Scientist: The target is a chemoreceptor zinc-binding domain-containing protein from Iodobacter: MGIFSYFFGKEKSKIDTYEPWELGLDLDAAINAHQNWKNRLELYLSENSTENLDPDIISCDDKCDLGKWIYSDKTSSIRSTEQYKTLLAAHKKFHYSAGNVVILSRLGKKEQANSAFENEYKLISEKVVFILDSMKRHTSF

The starting design is an antibody Fv: VH: EVKLVESGEGLVKPGGSLKLSCAASGFDFSKSVMSWVRQTPEKRLDWVAYIINFGGLSYYADTVKGRFTISRDNARNTLYLQMSSLKSEDTAMYYCTRHLYEGKVSGLDVWGTGTTVTVSS VL: DIVMTQSQKFMSTSVGDRVSVTCKASQNVGSYLAWYQQKSGQSPKVVIYSASTRHSGVPDRFTGSGSGTDFTLTISNVQSEDLAEYFCHQYYSSTDTFGGGTKLEIK

The two are predicted to dock like this:
């Protein structure tokens, strides 16, 4: 997928580097942040966390660093690509599913919160990480 | 003013279908967990279904699972209940309700005026 | 399903009295319990949630108590406007259930 077809064309053949993305997104940091959310929600559900999670903030896909990048001017040249559209949709669903887990937990619906975590959140979280990791491998040839 | 107004009342035969709507106003509908609760002619309250505010995850009472579908349209501030394979036991006043969300609390703090569904041959 | 039992279907009281409406759960529901008031011809209204927390605007003569399986709604200094049916509701399990109701009458 040509999210960075400009780099895979002429300039990619001239560049033999594994530097972070020059488009203003640190892919390793984005992957790590999304994987850390899985651990935070798991602790929250087990009641081993003192963290107050606000589902209204969590459900917003435009407040985290990846979300800010997705909606920034830096992505204007790739917005028509299928890889960008797939990332946008998966990232939005990731935030919604995380918010849903917290809401179900706050409602006292522990089994439904655990099921949403295991059967919805985990699957979309893995998809987001897979997409980001695929972007990283394309730029690090 | 916080308000819930149901519509779609009807008299249907067993096996029939009906769709209920609930118009919400006076609060941020998109941030609310919503439910349908019904009251039978014997005045028993039965929870029917709820739908959470993000992504449309929904949960059903066993007695309606597979026959009823709860849905929401956040852009139109509207909650729906699609009912199919109706039985005489589904005869009730159907209430649209809002879950009290603030903090770690859950109760049904706003109820609509109700709409009547009668299932009779 | 968790069965919620309100053993008294009807209760009679007088203005100024203290009355207690009871609700028993077939399983431990912690504090995930609400009380609703329904006046004739009206929709239910929440009075108490989280077993003992009064909803905004509810007079402080209404108190909720209990946890686990045994819950009580107490109305002190009963007023004529308290004539209603009262329902308990557990929201602990994956399926919400309600008590059968207790109708409070003023004599």
């Amino acid at each position: 997928m040509g999210i960075f077809s400009y780099f895979f064309g002429k300039e990619k053949s001239k560049i033999d580097t594994y530097e972070p993305w020059e488009l203003g997104l640190d892919l390793d940091a984005a992957i790590n942040a999304h994987q850390n959310w899985k651990n935070r929600l798991e602790l929250y559900l087990s009641e081993n966390s003192t963290e107050n999670l606000d589902p209204d903030i969590i459900s917003c896909d435009d407040k985290c660093d990846l979300g800010k990048w997705i909606y920034s001017d830096k992505t204007s040249s790739i917005r028509s690509t299928e890889q960008y559209k797939t990332l946008l949709a998966a990232h939005k669903k990731f935030h919604y599913s995380a918010g849903n887990v917290v809401i179900l937990s706050r409602l006292g619906k522990k089994e439904q919160a655990n099921s949403a975590f295991e059967n919805e959140y985990k699957l979309i979280s893995e998809k987001v990480v897979f997409i980001l990791d695929s972007m990283k491998r394309h730029t690090s040839f | 003013e916080v308000k819930l107004v149901e519509s779609g009342e009807g008299l249907v035969k067993p096996g029939g279908s009906l769709k209920l709507s609930c118009a919400a106003s006076g609060f941020d509908f998109s941030k609310s967990v919503m439910s349908w609760v019904r009251q039978t002619p014997e005045k028993r309250l039965d929870w029917v279904a709820y739908i959470i505010n993000f992504g449309g995850l929904s949960y059903y009472a066993d007695t309606v699972k597979g026959r009823f579908t709860i849905s929401r349209d956040n852009a139109r501030n509207t909650l729906y209940l699609q009912m199919s394979s109706l039985k005489s036991e589904d005869t009730a006043m159907y209430y649209c309700t809002r879950h009290l969300y603030e903090g770690k609390v859950s109760g049904l703090d706003v109820w609509g005026t109700g709409t009547t569904v009668t299932v009779s041959s | 399903d968790i069965v919620m039992t309100q053993s008294q279907k009807f209760m009679s009281t007088s203005v100024g009295d203290r009355v207690s409406v009871t609700c028993k759960a077939s399983q431990n529901v912690g504090s995930y319990l609400a009380w609703y008031q329904q006046k004739s011809g009206q929709s239910p209204k929440v009075v108490i949630y989280s077993a003992s927390t009064r909803h905004s605007g509810v007079p402080d003569r209404f108190t909720g108590s209990g946890s686990g399986t045994d819950f009580t709604l107490t109305i002190s200094n009963v007023q004529s406007e308290d004539l209603a049916e009262y329902f308990c509701h557990q929201y602990y399990s994956s399926t919400d259930t309600f008590g059968g109701g207790t109708k409070l009458e003023i004599k």

How does it sit?

Colleague: Every structure and binding effect here is computed, not measured. H: and L: mark the antibody's heavy and light chains, each numbered sequentially, and unprefixed residues belong to the target.

The site is mostly helical. In CDR-H2, H:Ile52 rests on Asn100, Ile103 and Leu104, with H:Phe54 nearby against Tyr96. H:Val33 and H:His99 meet Leu107, while L:Asp96 forms a salt bridge with Lys109 in a target loop.

Scientist: That is our template, the best design so far. Does H:p.Tyr50Phe + H:p.Tyr101Phe raise, lower or preserve binding?

Colleague: It is predicted to preserve it, so the template stays. Without its hydroxyl, H:Phe50 in CDR-H2 loses the hydrogen bond to Gln112 but adds contact with Leu107. In CDR-H3, H:Phe101 shifts from Ile103 to Arg106 and Leu107, and the H:Gly103 backbone bonds to Arg106. These gains and losses may cancel.

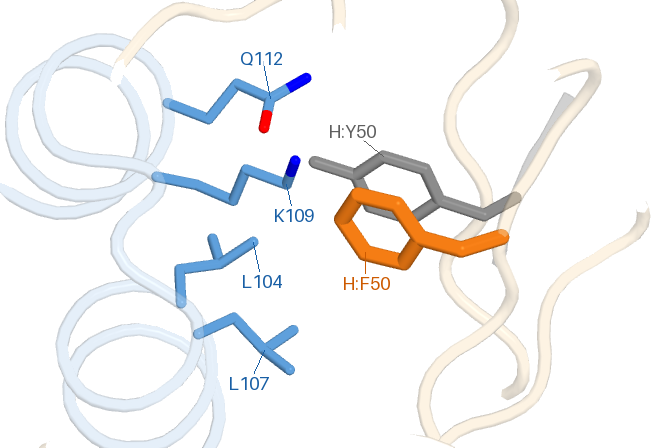
H:p.Tyr50Phe beside Leu104, Leu107, Lys109 and Gln112, with the old side chain gray, the new one orange and target residues blue. These views use one predicted model apiece and draw its polar contacts as dashes; the discussion ignores those that don't recur across predictions.

Scientist: Does H:p.Tyr59Phe improve binding?

Colleague: No, the prediction is roughly neutral, and the template stands. Either ring at this CDR-H2 position lies against Leu104 and Gln112, suggesting that the hydroxyl contributes little.

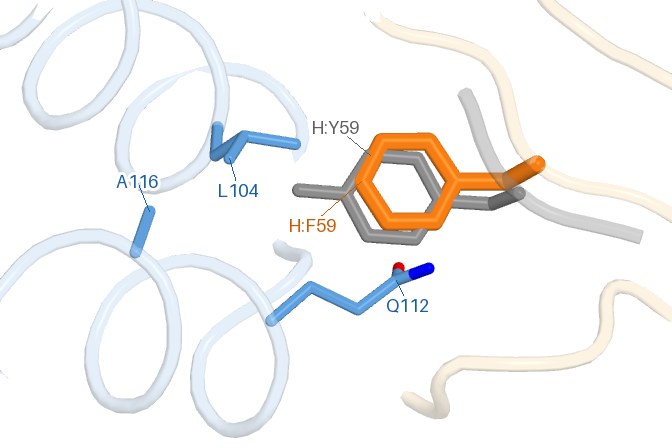
H:p.Tyr59Phe with the target's Leu104, Gln112 and Ala116.

Scientist: Would you expect L:p.Tyr91Gln to loosen the antibody's hold?

Colleague: No, the modelled hold is about the same, so we keep the template. Tyrosine and glutamine alike only graze Leu107, Gly108 and Lys109 from CDR-L3, so there is probably little to lose. Leu107 gains contact with L:Tyr32 and loses it with H:Ser106.

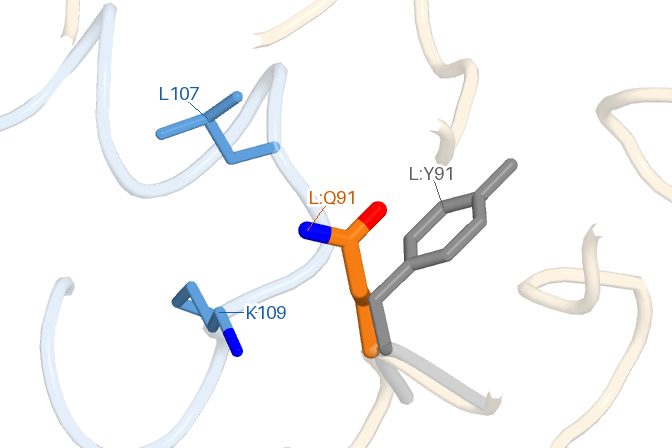
L:p.Tyr91Gln near the target's Leu107 and Lys109.

Scientist: Would H:p.Phe54Ile + H:p.Tyr101Phe be a gain or a loss?

Colleague: Neither, as computed, and the template stays. H:Ile54 keeps the ring's contacts with Pro55, Ser59, Tyr96, Gly99 and Ile103, but loses the packing and backbone hydrogen bond with Asn100. H:Phe101 again moves to Arg106 and Leu107, and H:Lys104 bonds to the backbone of Tyr44. A branched hydrophobic side chain seems able to stand in for the ring, at least in this combination.

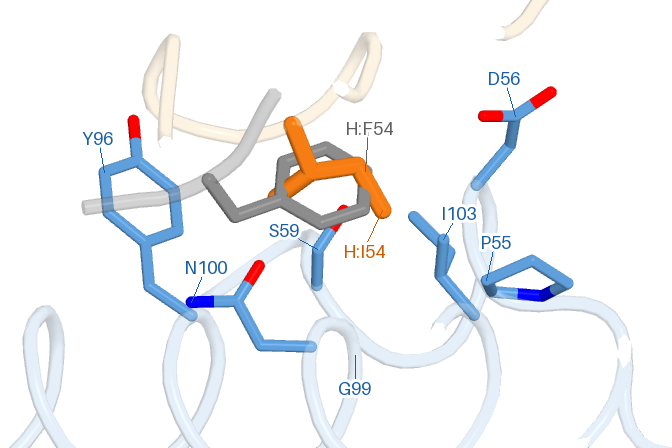
H:p.Phe54Ile among the target's Pro55, Ser59, Tyr96, Asn100 and Ile103.

Scientist: Tell me whether L:p.Tyr91Phe + L:p.Ser94Asn raises, lowers or preserves binding.

Colleague: It raises predicted binding and becomes the template. L:Phe91 makes a backbone hydrogen bond to Lys109, which the tyrosine only brushes. L:Asn94 keeps serine's contact with Gln112, and its longer amide side chain bonds to Glu111. These polar links from CDR-L3 plausibly explain the gain, though neither mutation can be credited alone.

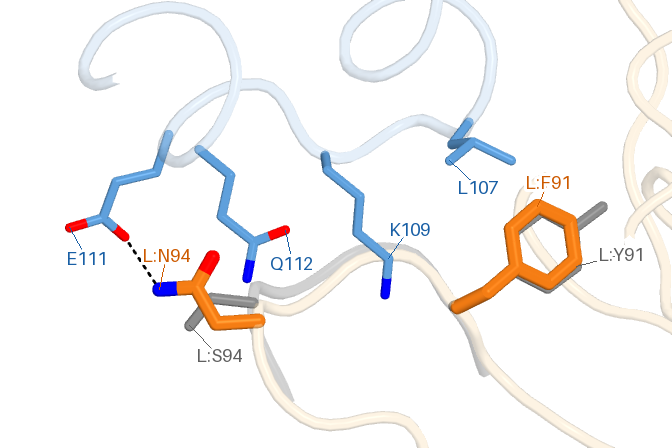
L:p.Tyr91Phe + L:p.Ser94Asn with the target's Leu107, Lys109, Glu111 and Gln112.

Scientist: Does H:p.Gly55Leu improve binding?

Colleague: Yes, the predicted improvement is large, and we carry it forward. Glycine, having no side chain, scarcely reaches Tyr96 from CDR-H2. Leucine settles against Tyr96 and Ser97, probably burying helix surface that glycine leaves exposed. H:Ser106 also regains contact with Leu107.

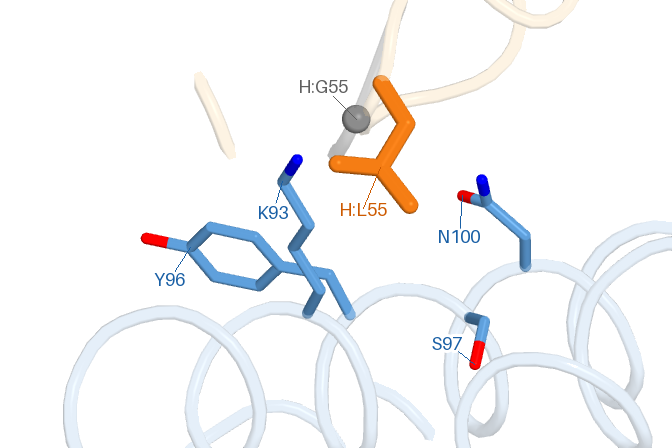
H:p.Gly55Leu facing the target's Lys93, Tyr96, Ser97 and Asn100.

Scientist: Would you expect H:p.Leu55Ser + L:p.Tyr32Phe to loosen the hold?

Colleague: Yes, the modelled hold loosens sharply, so the template stays. H:Ser55 bonds to Asn100 but gives up Tyr96 and Ser97. In CDR-L1, L:Phe32 keeps Gly108 and adds Leu107, while elsewhere H:Tyr101 loses Ile103 and Arg106. Given the previous round, removing leucine is the likeliest cause, although this pair does not isolate it.

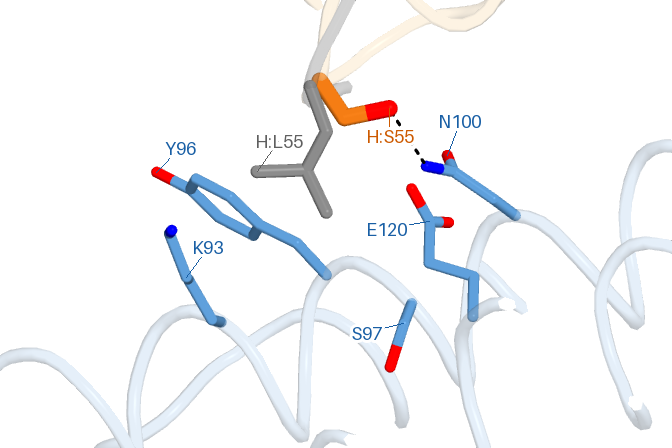
H:p.Leu55Ser with the target's Tyr96, Ser97 and Asn100.

Scientist: Would H:p.Ile52Leu + H:p.Glu102Ser + L:p.Ser93Gly be a gain or a loss?

Colleague: A predicted gain, and all three enter the template. The contacts do not explain it. H:Leu52 covers Asn100, Ile103 and Leu104 as isoleucine does, H:Ser102 in CDR-H3 skims Arg106 as glutamate does, and L:Gly93 in CDR-L3 retains the backbone bond to Lys109. Elsewhere, L:Tyr32 picks up Leu107 and L:Asn94 stops packing against Gln112.

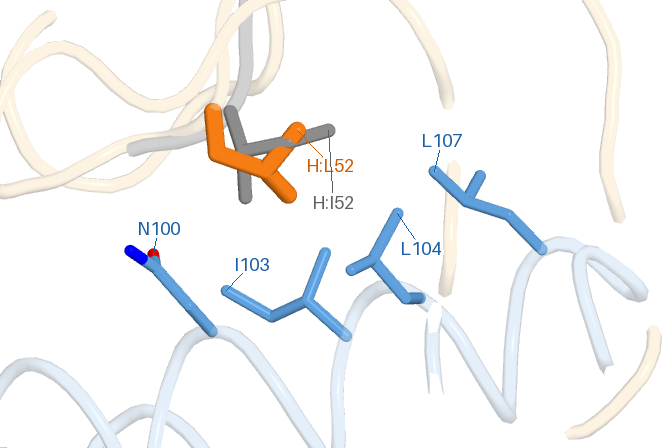
H:p.Ile52Leu beside the target's Asn100, Ile103, Leu104 and Leu107.

Scientist: Does H:p.Tyr50Lys + L:p.Tyr32Asn raise, lower or preserve binding?

Colleague: It lowers computed binding, so neither is kept. H:Lys50 still bonds to Gln112, but puts a positive charge beside Lys109, where tyrosine offers a neutral ring. The smaller L:Asn32 loses Leu107 and hardly reaches Gly108, and H:Tyr101 lets go of Pro55 and Asp56. Repulsion and lost packing could both contribute.

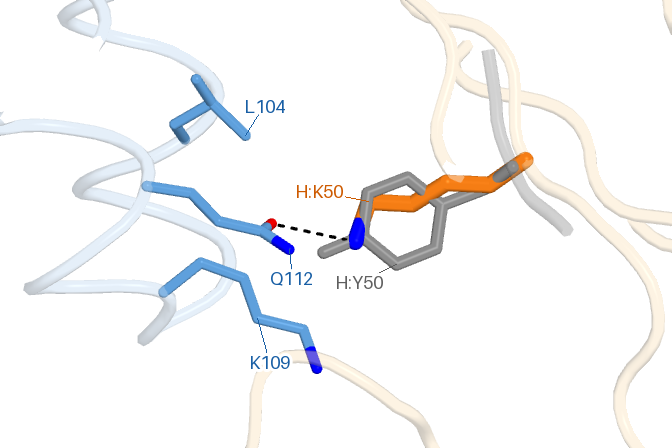
H:p.Tyr50Lys with the target's Leu104, Lys109 and Gln112.

Scientist: Does H:p.Tyr50Phe + H:p.Leu55Met + H:p.Tyr101Trp improve binding?

Colleague: No, predicted binding is far worse, and the template stands. H:Phe50 trades the Gln112 hydrogen bond for Leu104 and Leu107. H:Met55 keeps Tyr96 and Ser97 and reaches Glu120. H:Trp101 holds Pro55 and Ile103 but loses Arg106, Leu107 and the hydrogen bond to Asp56. Tryptophan, bulkier and without a hydroxyl, may fit poorly, but the blame cannot be apportioned.

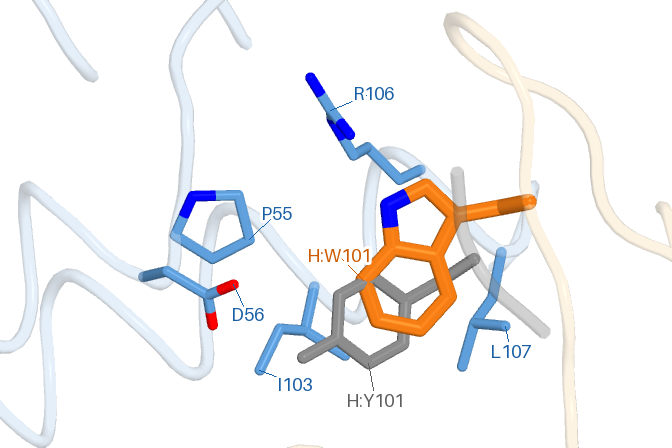
H:p.Tyr101Trp among the target's Pro55, Asp56, Ile103, Arg106 and Leu107.

Scientist: Would you expect H:p.Tyr59Met to loosen the hold?

Colleague: Yes, it is predicted to loosen, so tyrosine stays. Methionine keeps Gln112 but leaves Leu104, and H:Tyr50 loses its bond to Gln112. New contacts from H:Leu57 to Leu104 and L:Asn94 to Gln112 apparently fail to compensate. A flexible chain may cover this surface less well than a flat ring.

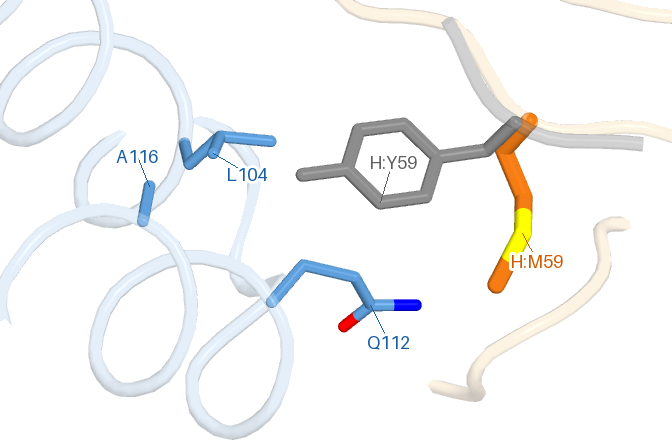
H:p.Tyr59Met near the target's Leu104, Gln112 and Ala116.

Scientist: Would H:p.Lys31Thr + H:p.Tyr59Leu be a gain or a loss?

Colleague: A large computed loss, leaving the template unchanged. In CDR-H1, H:Thr31 largely withdraws from Asp56 and removes a positive charge near that acid. H:Leu59 keeps Leu104 and Gln112 and adds Lys109, yet H:Tyr50 again loses its Gln112 bond and H:Tyr101 leaves Leu107. Hydrophobic contact alone may not replace the ring, though either mutation could be responsible.

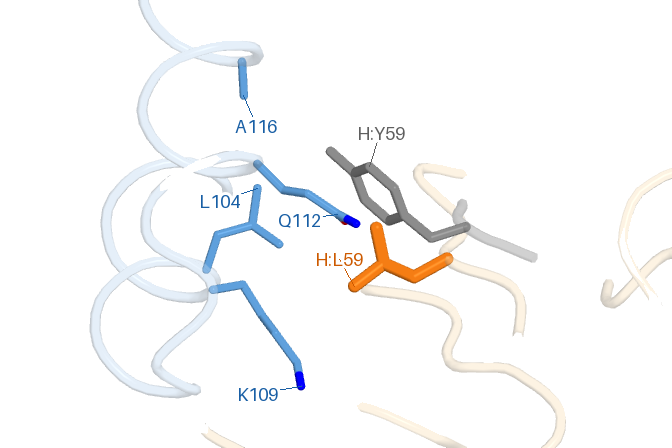
H:p.Tyr59Leu with the target's Leu104, Lys109, Gln112 and Ala116.

Scientist: Tell me whether H:p.Tyr59Lys raises, lowers or preserves binding.

Colleague: It lowers predicted binding and is set aside. Lysine loses Leu104 and only grazes Gln112, and the bond from H:Tyr50 to Gln112 disappears again. Since phenylalanine is tolerated on the starting design, the aromatic ring seems to be what matters, perhaps partly by supporting H:Tyr50.

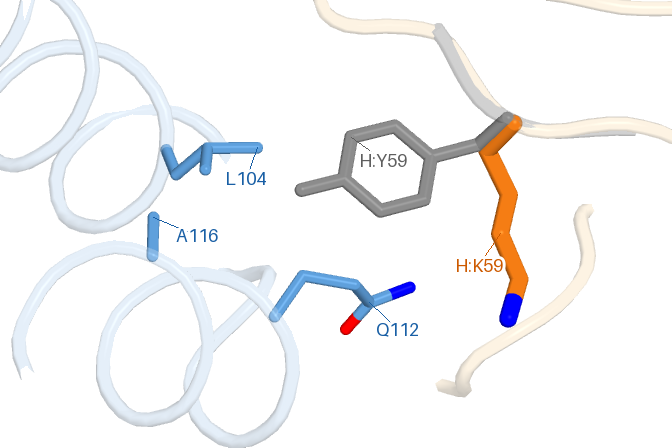
H:p.Tyr59Lys beside the target's Leu104, Gln112 and Ala116.

Scientist: Does H:p.Asn53Pro + H:p.Gly103Pro improve binding?

Colleague: Yes, modelled binding improves, making this the template. H:Pro53 keeps asparagine's contact with Ile103, while H:Pro103 rests against Arg106, which glycine merely skims. L:Gly93 gains a hydrogen bond with Gly108, backbone to backbone, and H:Lys31 leaves Asp56. Proline restricts backbone motion, so the pair may steady CDR-H2 and CDR-H3, but their separate effects are unknown.

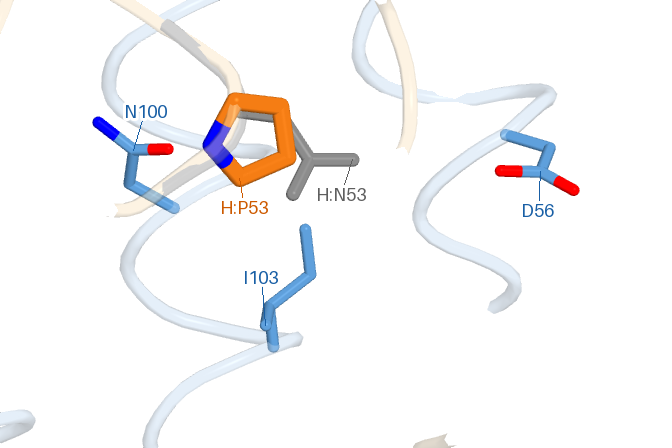
H:p.Asn53Pro with the target's Asp56, Asn100 and Ile103.

Scientist: Would you expect H:p.Phe54Tyr + L:p.His55Ala to loosen the hold?

Colleague: No, the predicted hold is essentially unchanged, and the template stays. H:Tyr54 retains Ser59, Tyr96 and Asn100 and adds a hydrogen bond to Ser59, which may only repay the cost of taking its hydroxyl out of water. Neither L:His55 nor L:Ala55, in CDR-L2, makes lasting contact with the target.

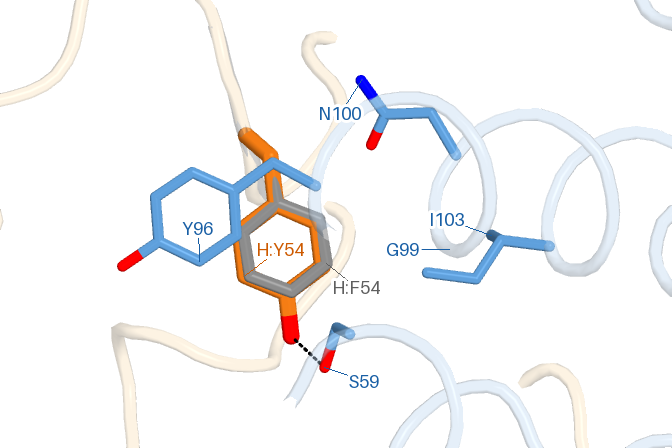
H:p.Phe54Tyr among the target's Ser59, Tyr96, Gly99, Asn100 and Ile103.

Scientist: Would L:p.Tyr32Arg + L:p.Tyr92Pro be a gain or a loss?

Colleague: Neither, by prediction, so the pair is not adopted. L:Arg32 keeps Leu107 and Gly108 and bonds to the backbone of Arg106. In CDR-L3, L:Pro92 gives up most of tyrosine's contact with Gly108, and L:Gly93 loses its backbone bond there. The changes may offset each other.

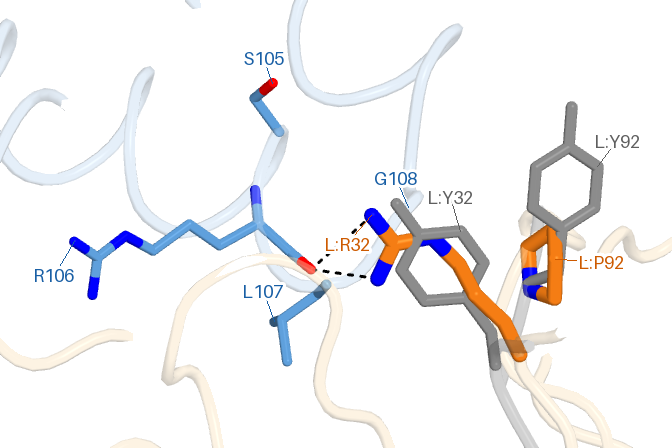
L:p.Tyr32Arg + L:p.Tyr92Pro with the target's Ser105, Arg106, Leu107 and Gly108.

Scientist: Which design is best overall?

Colleague: The one carrying H:p.Ile52Leu + H:p.Asn53Pro + H:p.Gly55Leu + H:p.Glu102Ser + H:p.Gly103Pro + L:p.Tyr91Phe + L:p.Ser93Gly + L:p.Ser94Asn. It is predicted to bind far better than the start, with a confidently modelled interface.

Its sequence is: VH: EVKLVESGEGLVKPGGSLKLSCAASGFDFSKSVMSWVRQTPEKRLDWVAYILPFLGLSYYADTVKGRFTISRDNARNTLYLQMSSLKSEDTAMYYCTRHLYSPKVSGLDVWGTGTTVTVSS VL: DIVMTQSQKFMSTSVGDRVSVTCKASQNVGSYLAWYQQKSGQSPKVVIYSASTRHSGVPDRFTGSGSGTDFTLTISNVQSEDLAEYFCHQFYGNTDTFGGGTKLEIK

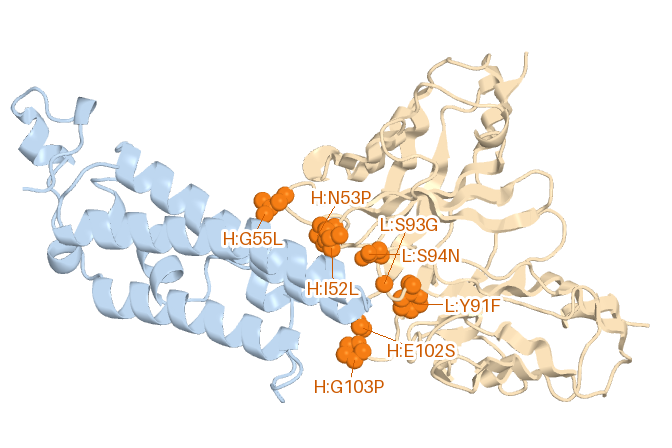
The whole final complex, with the target pale blue, the antibody pale orange and side chains that differ from the start as orange spheres.

Scientist: What does this target want from a binder?

Colleague: The predictions favor hydrophobic cover along the helix from Tyr96 to Leu107. The clearest case is H:Leu55 against Tyr96 and Ser97, alongside H:Leu52 and a sizeable, largely nonpolar side chain at H:54. They favor an aromatic ring at H:59 over Leu104 and Gln112.

Around that core they favor polar partners: H:Tyr101 for Asp56, H:Tyr50 for Gln112, L:Asn94 for Glu111, L:Asp96 for Lys109, and the CDR-L3 backbone for Gly108 and Lys109. Prolines at H:53 and H:103 are favored as a pair. These polar and proline preferences rest on contacts or combined mutations, so they are less certain.

The predictions argue against removing the ring at H:59 and, more tentatively, against a small polar residue at H:55, a positive charge at H:50 beside Lys109, or tryptophan at H:101.